Q: What are the two sequences?

A: The target is a putative intracellular protease/amidase from Pseudonocardiaceae, possibly just one domain of it: MTNVLLVLTSAASLGGRPTGVWLEEFTVPLHAFHAAGFTVDVASVLGGTPPIDPASGSGGPTDTLALAEVDPKAYDAVFLVGGHGAMADFPDNPDLTQVLRNTPVVAAVCHGSAGLLNVPELVSGKVVTVFSDSEETAAGADAIIPFSLARKMVELGANVEAGDPFTSSVRQDGKLFTGQNPQSSGALADLVVRELR

The starting binder is a nanobody: DVQLVESGGGVVQPGGSLRLSCVASGYTVKYGWIGWYRQAPGKEREKVAHIDAKGSTEYADSAKGRFTISRDESKNTVYLQMNSLRPEDTAAYYCRAASAGDYRGYWGQGTLVTVSS

Co-folded model of the target and the binder:
Amino acid sequence: MTNVLLVLTSAASLGGRPTGVWLEEFTVPLHAFHAAGFTVDVASVLGGTPPIDPASGSGGPTDTLALAEVDPKAYDAVFLVGGHGAMADFPDNPDLTQVLRNTPVVAAVCHGSAGLLNVPELVSGKVVTVFSDSEETAAGADAIIPFSLARKMVELGANVEAGDPFTSSVRQDGKLFTGQNPQSSGALADLVVRELR
Amino acid sequence: DVQLVESGGGVVQPGGSLRLSCVASGYTVKYGWIGWYRQAPGKEREKVAHIDAKGSTEYADSAKGRFTISRDESKNTVYLQMNSLRPEDTAAYYCRAASAGDYRGYWGQGTLVTVSS
């Protein structure tokens, strides 16, 4: 039985701006993995009910595992869900690092790619896509983000590619799967499903 | 409601010029990312140029040196000045705005450009 971990931010604000999980980046992959017959566990950094970015909708999961409680070796794939909150609590995260290093298939969408900063060797020399600087500017986020994801990935040795803002854009390089934005959630999940068949 | 209305298309001879306009409502072009795209018969839609919120511009190789994207913030309008037109520039031209508030792209309905003798 294929077992997938979805990882969600627990951060409700970034630079004073309300944020949280970008709902589509959770619900679309969850549906795709369930439709494929996979078992899906949902974790957030702190567990419990993660915050949802108010611009993305309402709802979301109400009872998530704390990332510290997850068995880091239990999954065939890990999928890092975005929302600006991920920039606050995915970097420098030892629990997330353990999952990333022990999971053979790694996927990240949007700001979920901030979690990849924990494992520079995972991205060095790889073709990736992340929430772009153009999208940060279009979202009005330039003043609140602590760093550019695209620039950080380049500093780690990744080859960053970007499509136009809010257009589906995904990359696969070996066992690393990345999606640029919320519109990429479905295409990214489909690539992961194909890999895990 | 974000709406984009293109105008300025028409029939022009090779070597001629046209200026396309994209008038926005429900969207402030000053703070946005706006691109011009085109779709020739039987081909996929392709980006021709864009301008971002900081005023930086980018052009497809096929457009460099011939086309200029600009905006007039007082009229909430983005322009595509097309010079030295060629038959291969014949296409429907669309503007697209990337919205800051809802993380979505919005399209106009297009304006037709035909370059022929």

Numbering is sequential along each chain and follows no antibody scheme. Every structure and every verdict of better or worse comes from computation, not measurement.

Q: Where does the nanobody sit?

A: On a site of loops and helices. Binder W33, Y37 and K47 meet target D164, while binder R96 and A98 meet the neighbouring P165 and F166. Binder K54 pairs with target D142, and binder Y103 lies against a largely nonpolar patch that includes target W22, F131 and F166.

Q: What does the first round, A53G in CDR2, do?

A: The variant is predicted to bind far worse. A53 only grazes target T137, yet with glycine no reliable pose emerges. So small a contact hardly explains this; glycine's flexibility may unsettle the loop.

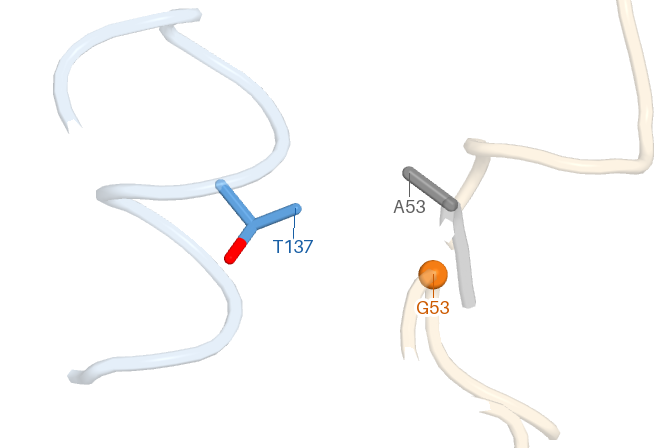
A53G beside target T137, with the old side chain gray, the new one orange and target residues blue. The close-ups each come from a single predicted structure, whose polar contacts are dashed; some don't hold up in repeat predictions, and the text doesn't count them.

Q: What about R96L, A98W and Y103W together in CDR3?

A: Predicted binding is much worse. In the parent sequence, R96 hydrogen-bonds to target T167 and the backbone of P165 and F166, A98 rests on those last two, and Y103 covers the nonpolar patch. Leucine cannot make those hydrogen bonds, and both tryptophans need more room. With no dependable pose, no single change can be blamed.

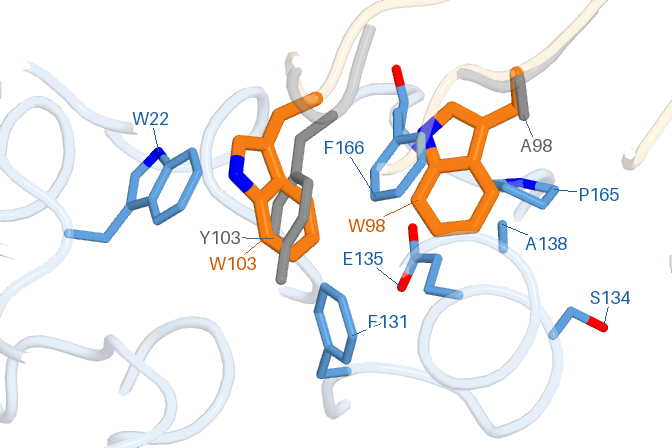
Y103W and A98W laid onto the earlier design's pose, near target W22, F131, P165 and F166.

Q: And K54R in CDR2?

A: It is predicted to bind worse, and its placement becomes uncertain. K54 lies against target T137 and forms a salt bridge with D142. Arginine keeps the charge, so its longer reach and broader tip may be the difficulty.

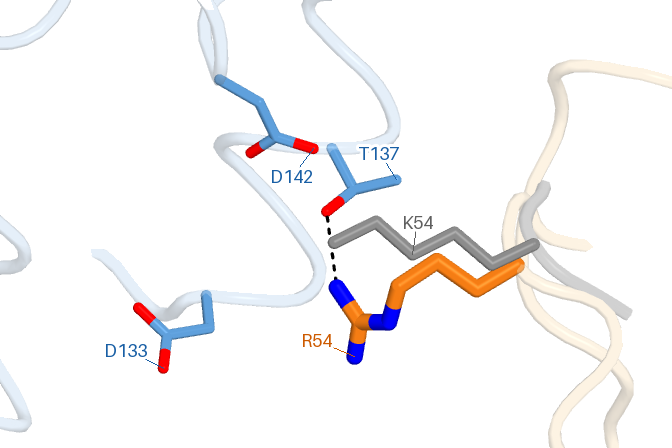
K54R with target D133, T137 and D142.

Q: How does A98N fare?

A: Worse binding is predicted, without a convincing pose. Alanine's methyl group sits against the nonpolar rings of target P165 and F166, probably a poor setting for a larger, polar amide.

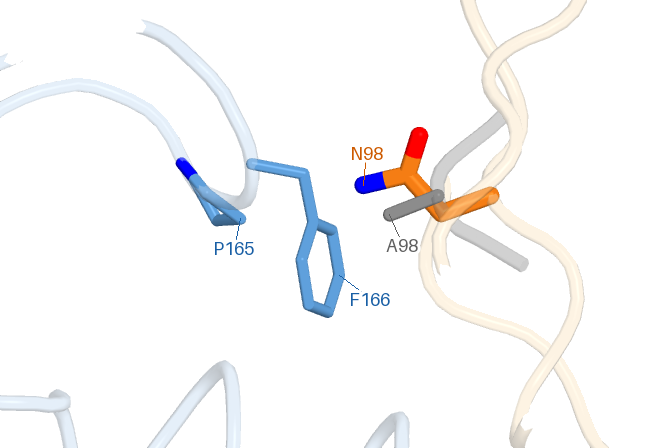
A98N with target P165 and F166.

Q: Suppose W33F in CDR1 is combined with K54R and Y103L?

A: That version is expected to bind far worse, and it finds no clear placement. W33 normally covers target D164 and P165, and Y103 both packs and hydrogen-bonds to target H84. Each replacement offers less surface, and leucine lacks the hydroxyl. K54R is unfavourable alone, but the shares of the other changes are unknown.

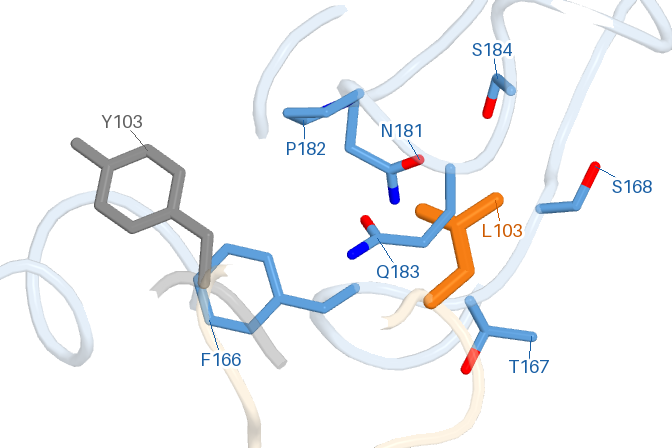
Y103L laid onto the earlier design's pose, near target F166, P182 and Q183.

Q: What happens with S99F in CDR3?

A: The prediction is for worse binding. S99 merely brushes target F166, and the phenylalanine variant has no trustworthy pose. The contacts offer little explanation, though a bulky ring might disturb the loop.

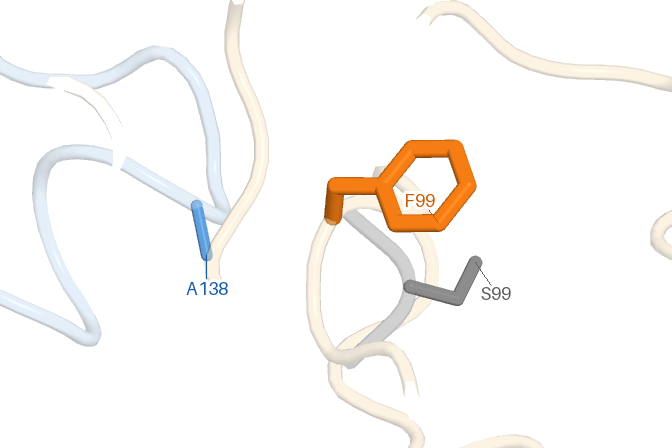
S99F with target A138.

Q: What about G105M, further along CDR3?

A: This one is predicted to bind better. Glycine hardly reaches target F166, whereas methionine lies against both P165 and F166. Its flexible, nonpolar chain plausibly suits those rings, and the gain comes even though binder R96 loses its hydrogen bonds to their backbone. G105M joins the parent sequence.

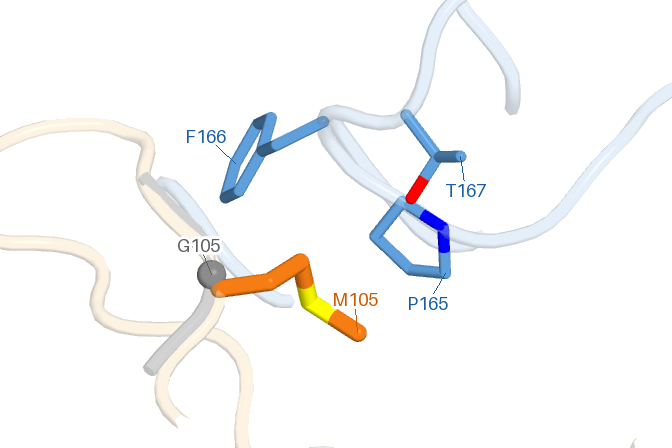
G105M with target P165, F166 and T167.

Q: With that parent, what does W33R do?

A: Predicted binding becomes far worse, and no firm pose remains. Arginine might seem a natural partner for target D164, but binder K47 already forms a salt bridge there. Tryptophan's broad face against D164 and P165 is probably worth more than another charge.

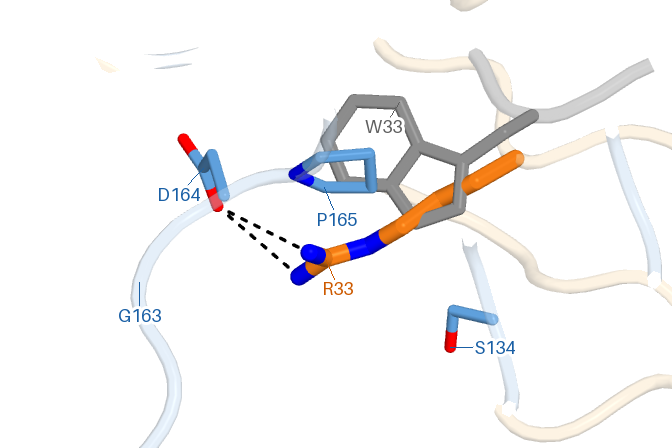
W33R with target S134, G163, D164 and P165.

Q: And W33Q, R96Q and A98L in one round?

A: Together they are predicted to bind much worse. The changes remove the ring covering target D164 and P165, shorten the side chain that hydrogen-bonds to T167, and add bulk against F166. The pose is unresolved, and any of them could be responsible.

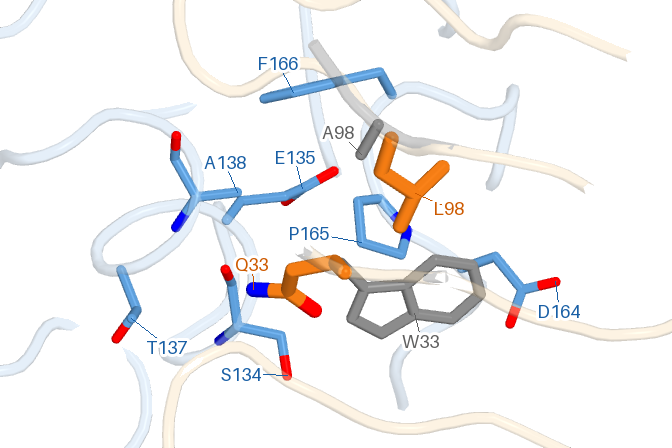
W33Q and A98L laid onto the earlier design's pose, near target D164, P165 and F166.

Q: How does A100V in CDR3 compare?

A: It is modelled as binding worse. Alanine touches target A139, while valine touches A138 instead. The branched side chain may not fit where the methyl does, so it trades one contact for another.

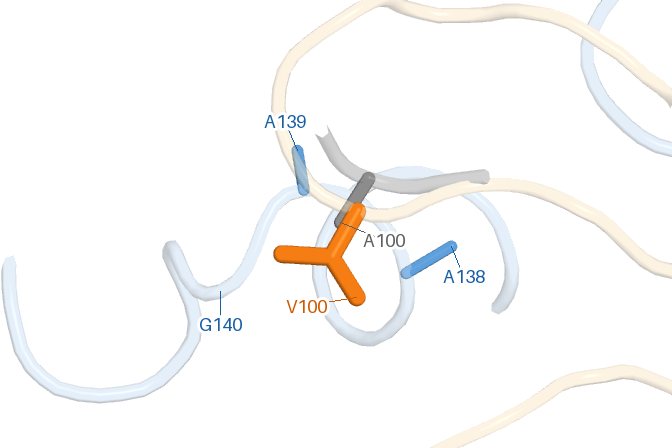
A100V with target A138, A139 and G140.

Q: What comes of S99Y?

A: Tyrosine here is predicted to bind worse. Like serine, it only skims target F166, so the ring adds bulk without new packing. That echoes S99F, although the contacts do not reveal the source of the penalty.

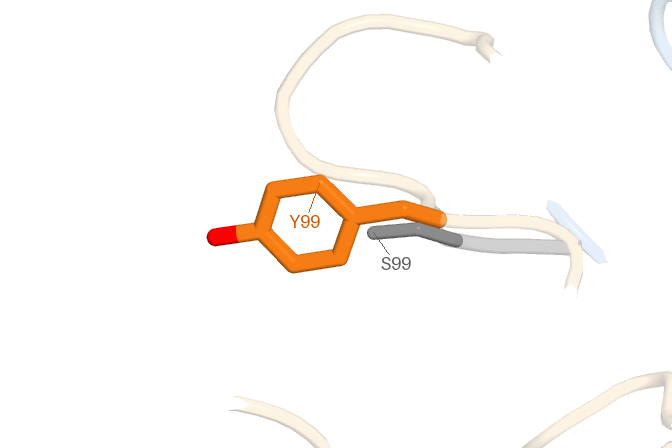
S99Y, with no target residue close enough to be drawn.

Q: What if A98S, S99T and A100M are made together?

A: Far worse binding is expected, with no reliable pose. Serine puts a hydroxyl beside target F166, threonine adds a branch to the loop, and methionine replaces the small contact with target A139. This fits a preference for alanine at 98 and 100, without isolating either.

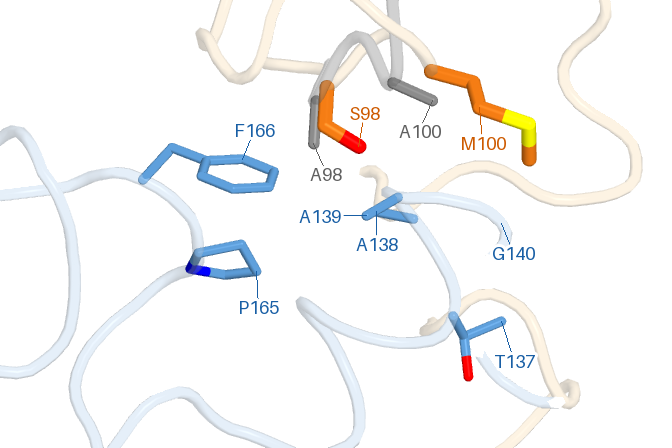
A100M and A98S with target A138, A139, P165 and F166.

Q: What does Y103W do by itself?

A: It is predicted to bind better. In the current parent, tyrosine lies against target W22, F131, A139 and F166, with a backbone hydrogen bond to Q183. Tryptophan keeps all of these and also reaches target H84, C110, H111 and P182, so its larger ring seems to fill the patch more completely. The earlier loss with Y103W may therefore reflect R96L or A98W, though that parent also lacked M105. Y103W is carried forward.

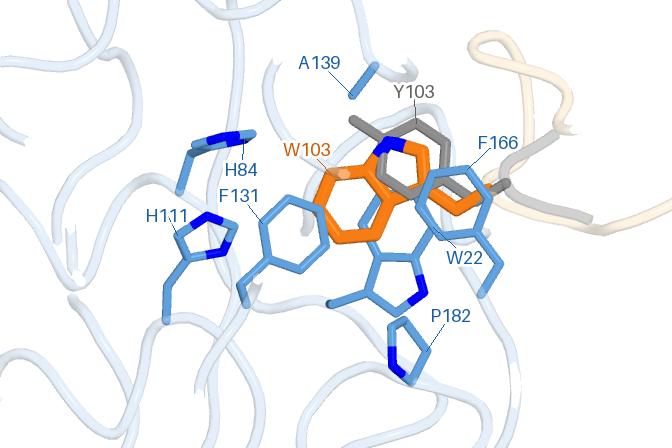
Y103W with target W22, H84, H111, F131, A139, F166 and P182.

Q: And S99D?

A: Predicted binding is essentially unchanged, so the parent sequence stays. Aspartate, like serine, makes only glancing contact with target F166. This position appears to tolerate a small charged residue more readily than an aromatic one.

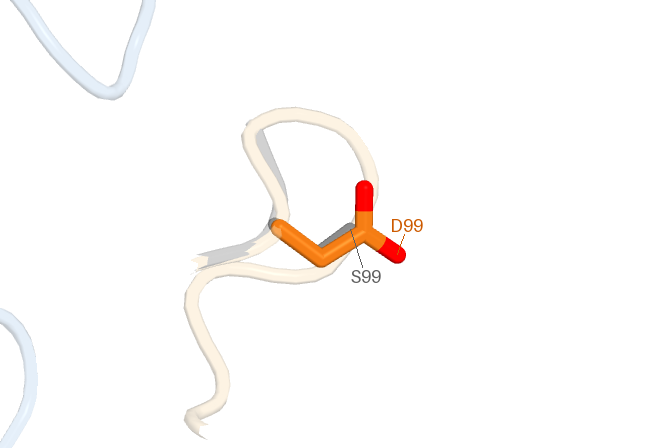
S99D, with no target residue near enough to show.

Q: What about A98W, G101S and M105S, all in CDR3?

A: The combination is predicted to bind far worse and has no settled pose. Tryptophan could crowd target F166, and serine at 105 gives up methionine's reach to P165 and F166. G101 only grazes target A55, but may give the loop useful freedom. These effects cannot be separated.

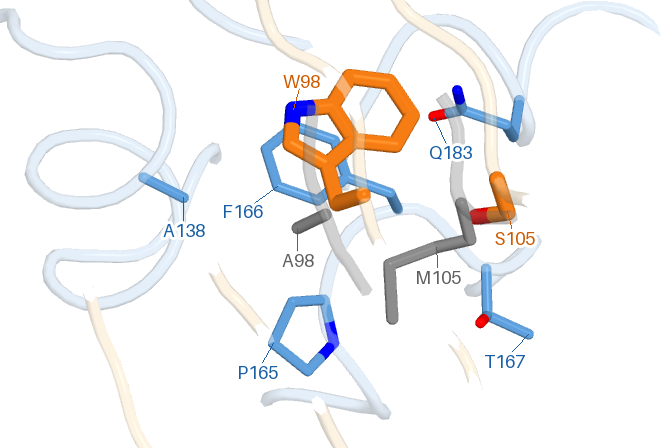
A98W and M105S with target A138, P165, F166 and T167.

Q: How does Y31N in CDR1 fare alongside S99D and G101R?

A: Better binding is predicted, and all three enter the parent sequence. The contacts do not say why. Position 31 has no consistent target contact before or after, 99 still just brushes target F166, and 101 still just brushes target A55. S99D alone is neutral, which points to the other changes or to the combination, perhaps through loop shape or charge.

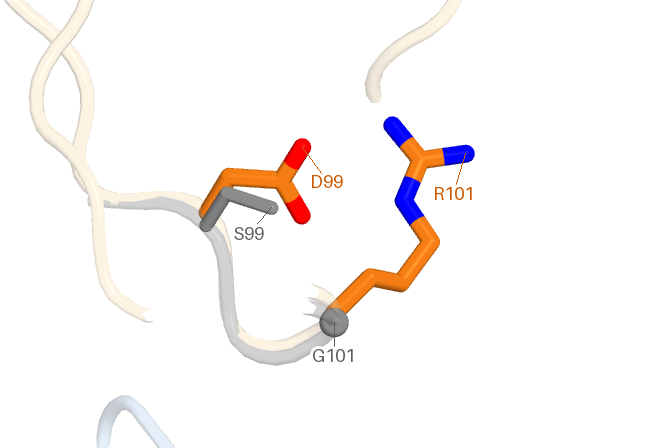
S99D and G101R, with no target residue within drawing range.

Q: Which design is best overall?

A: The one carrying Y31N, S99D, G101R, Y103W and G105M: DVQLVESGGGVVQPGGSLRLSCVASGYTVKNGWIGWYRQAPGKEREKVAHIDAKGSTEYADSAKGRFTISRDESKNTVYLQMNSLRPEDTAAYYCRAADARDWRMYWGQGTLVTVSS

It is predicted to bind far better than the starting nanobody, though its modelled interface is only moderately confident.

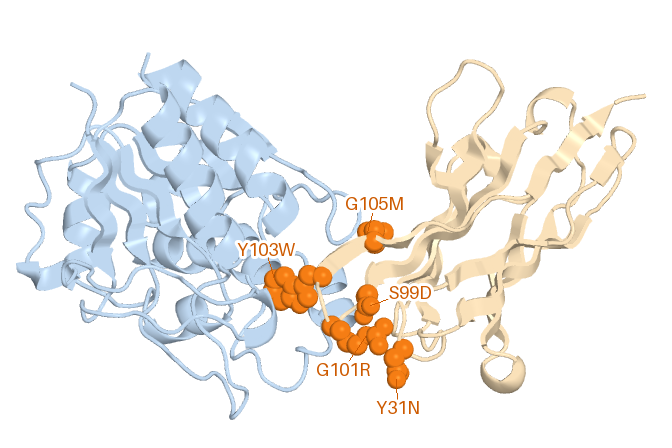
The whole final complex, with the target pale blue, the binder pale orange and side chains that differ from the start as orange spheres.

Q: So what does this target want from a binder?

A: The predictions favor a large aromatic at binder 103, with tryptophan against target W22, H84, F131, A139, F166 and P182, and methionine at 105 over target P165 and F166. Those are the gains traced to single changes.

They also favor keeping binder W33 on target D164 and P165, and lysine at 54 for the salt bridge to target D142. Binder Y37 and K47 supply polar contacts to D164 but are never varied, while R96, bonded to target T167, is changed only in combinations.

Alanine looks best among the residues tried at binder 53, 98 and 100, facing target T137, F166 and A139 respectively. The things to avoid are glycine at 53, arginine at 33 or 54, aromatic rings at 99, and extra bulk at 98 or 100.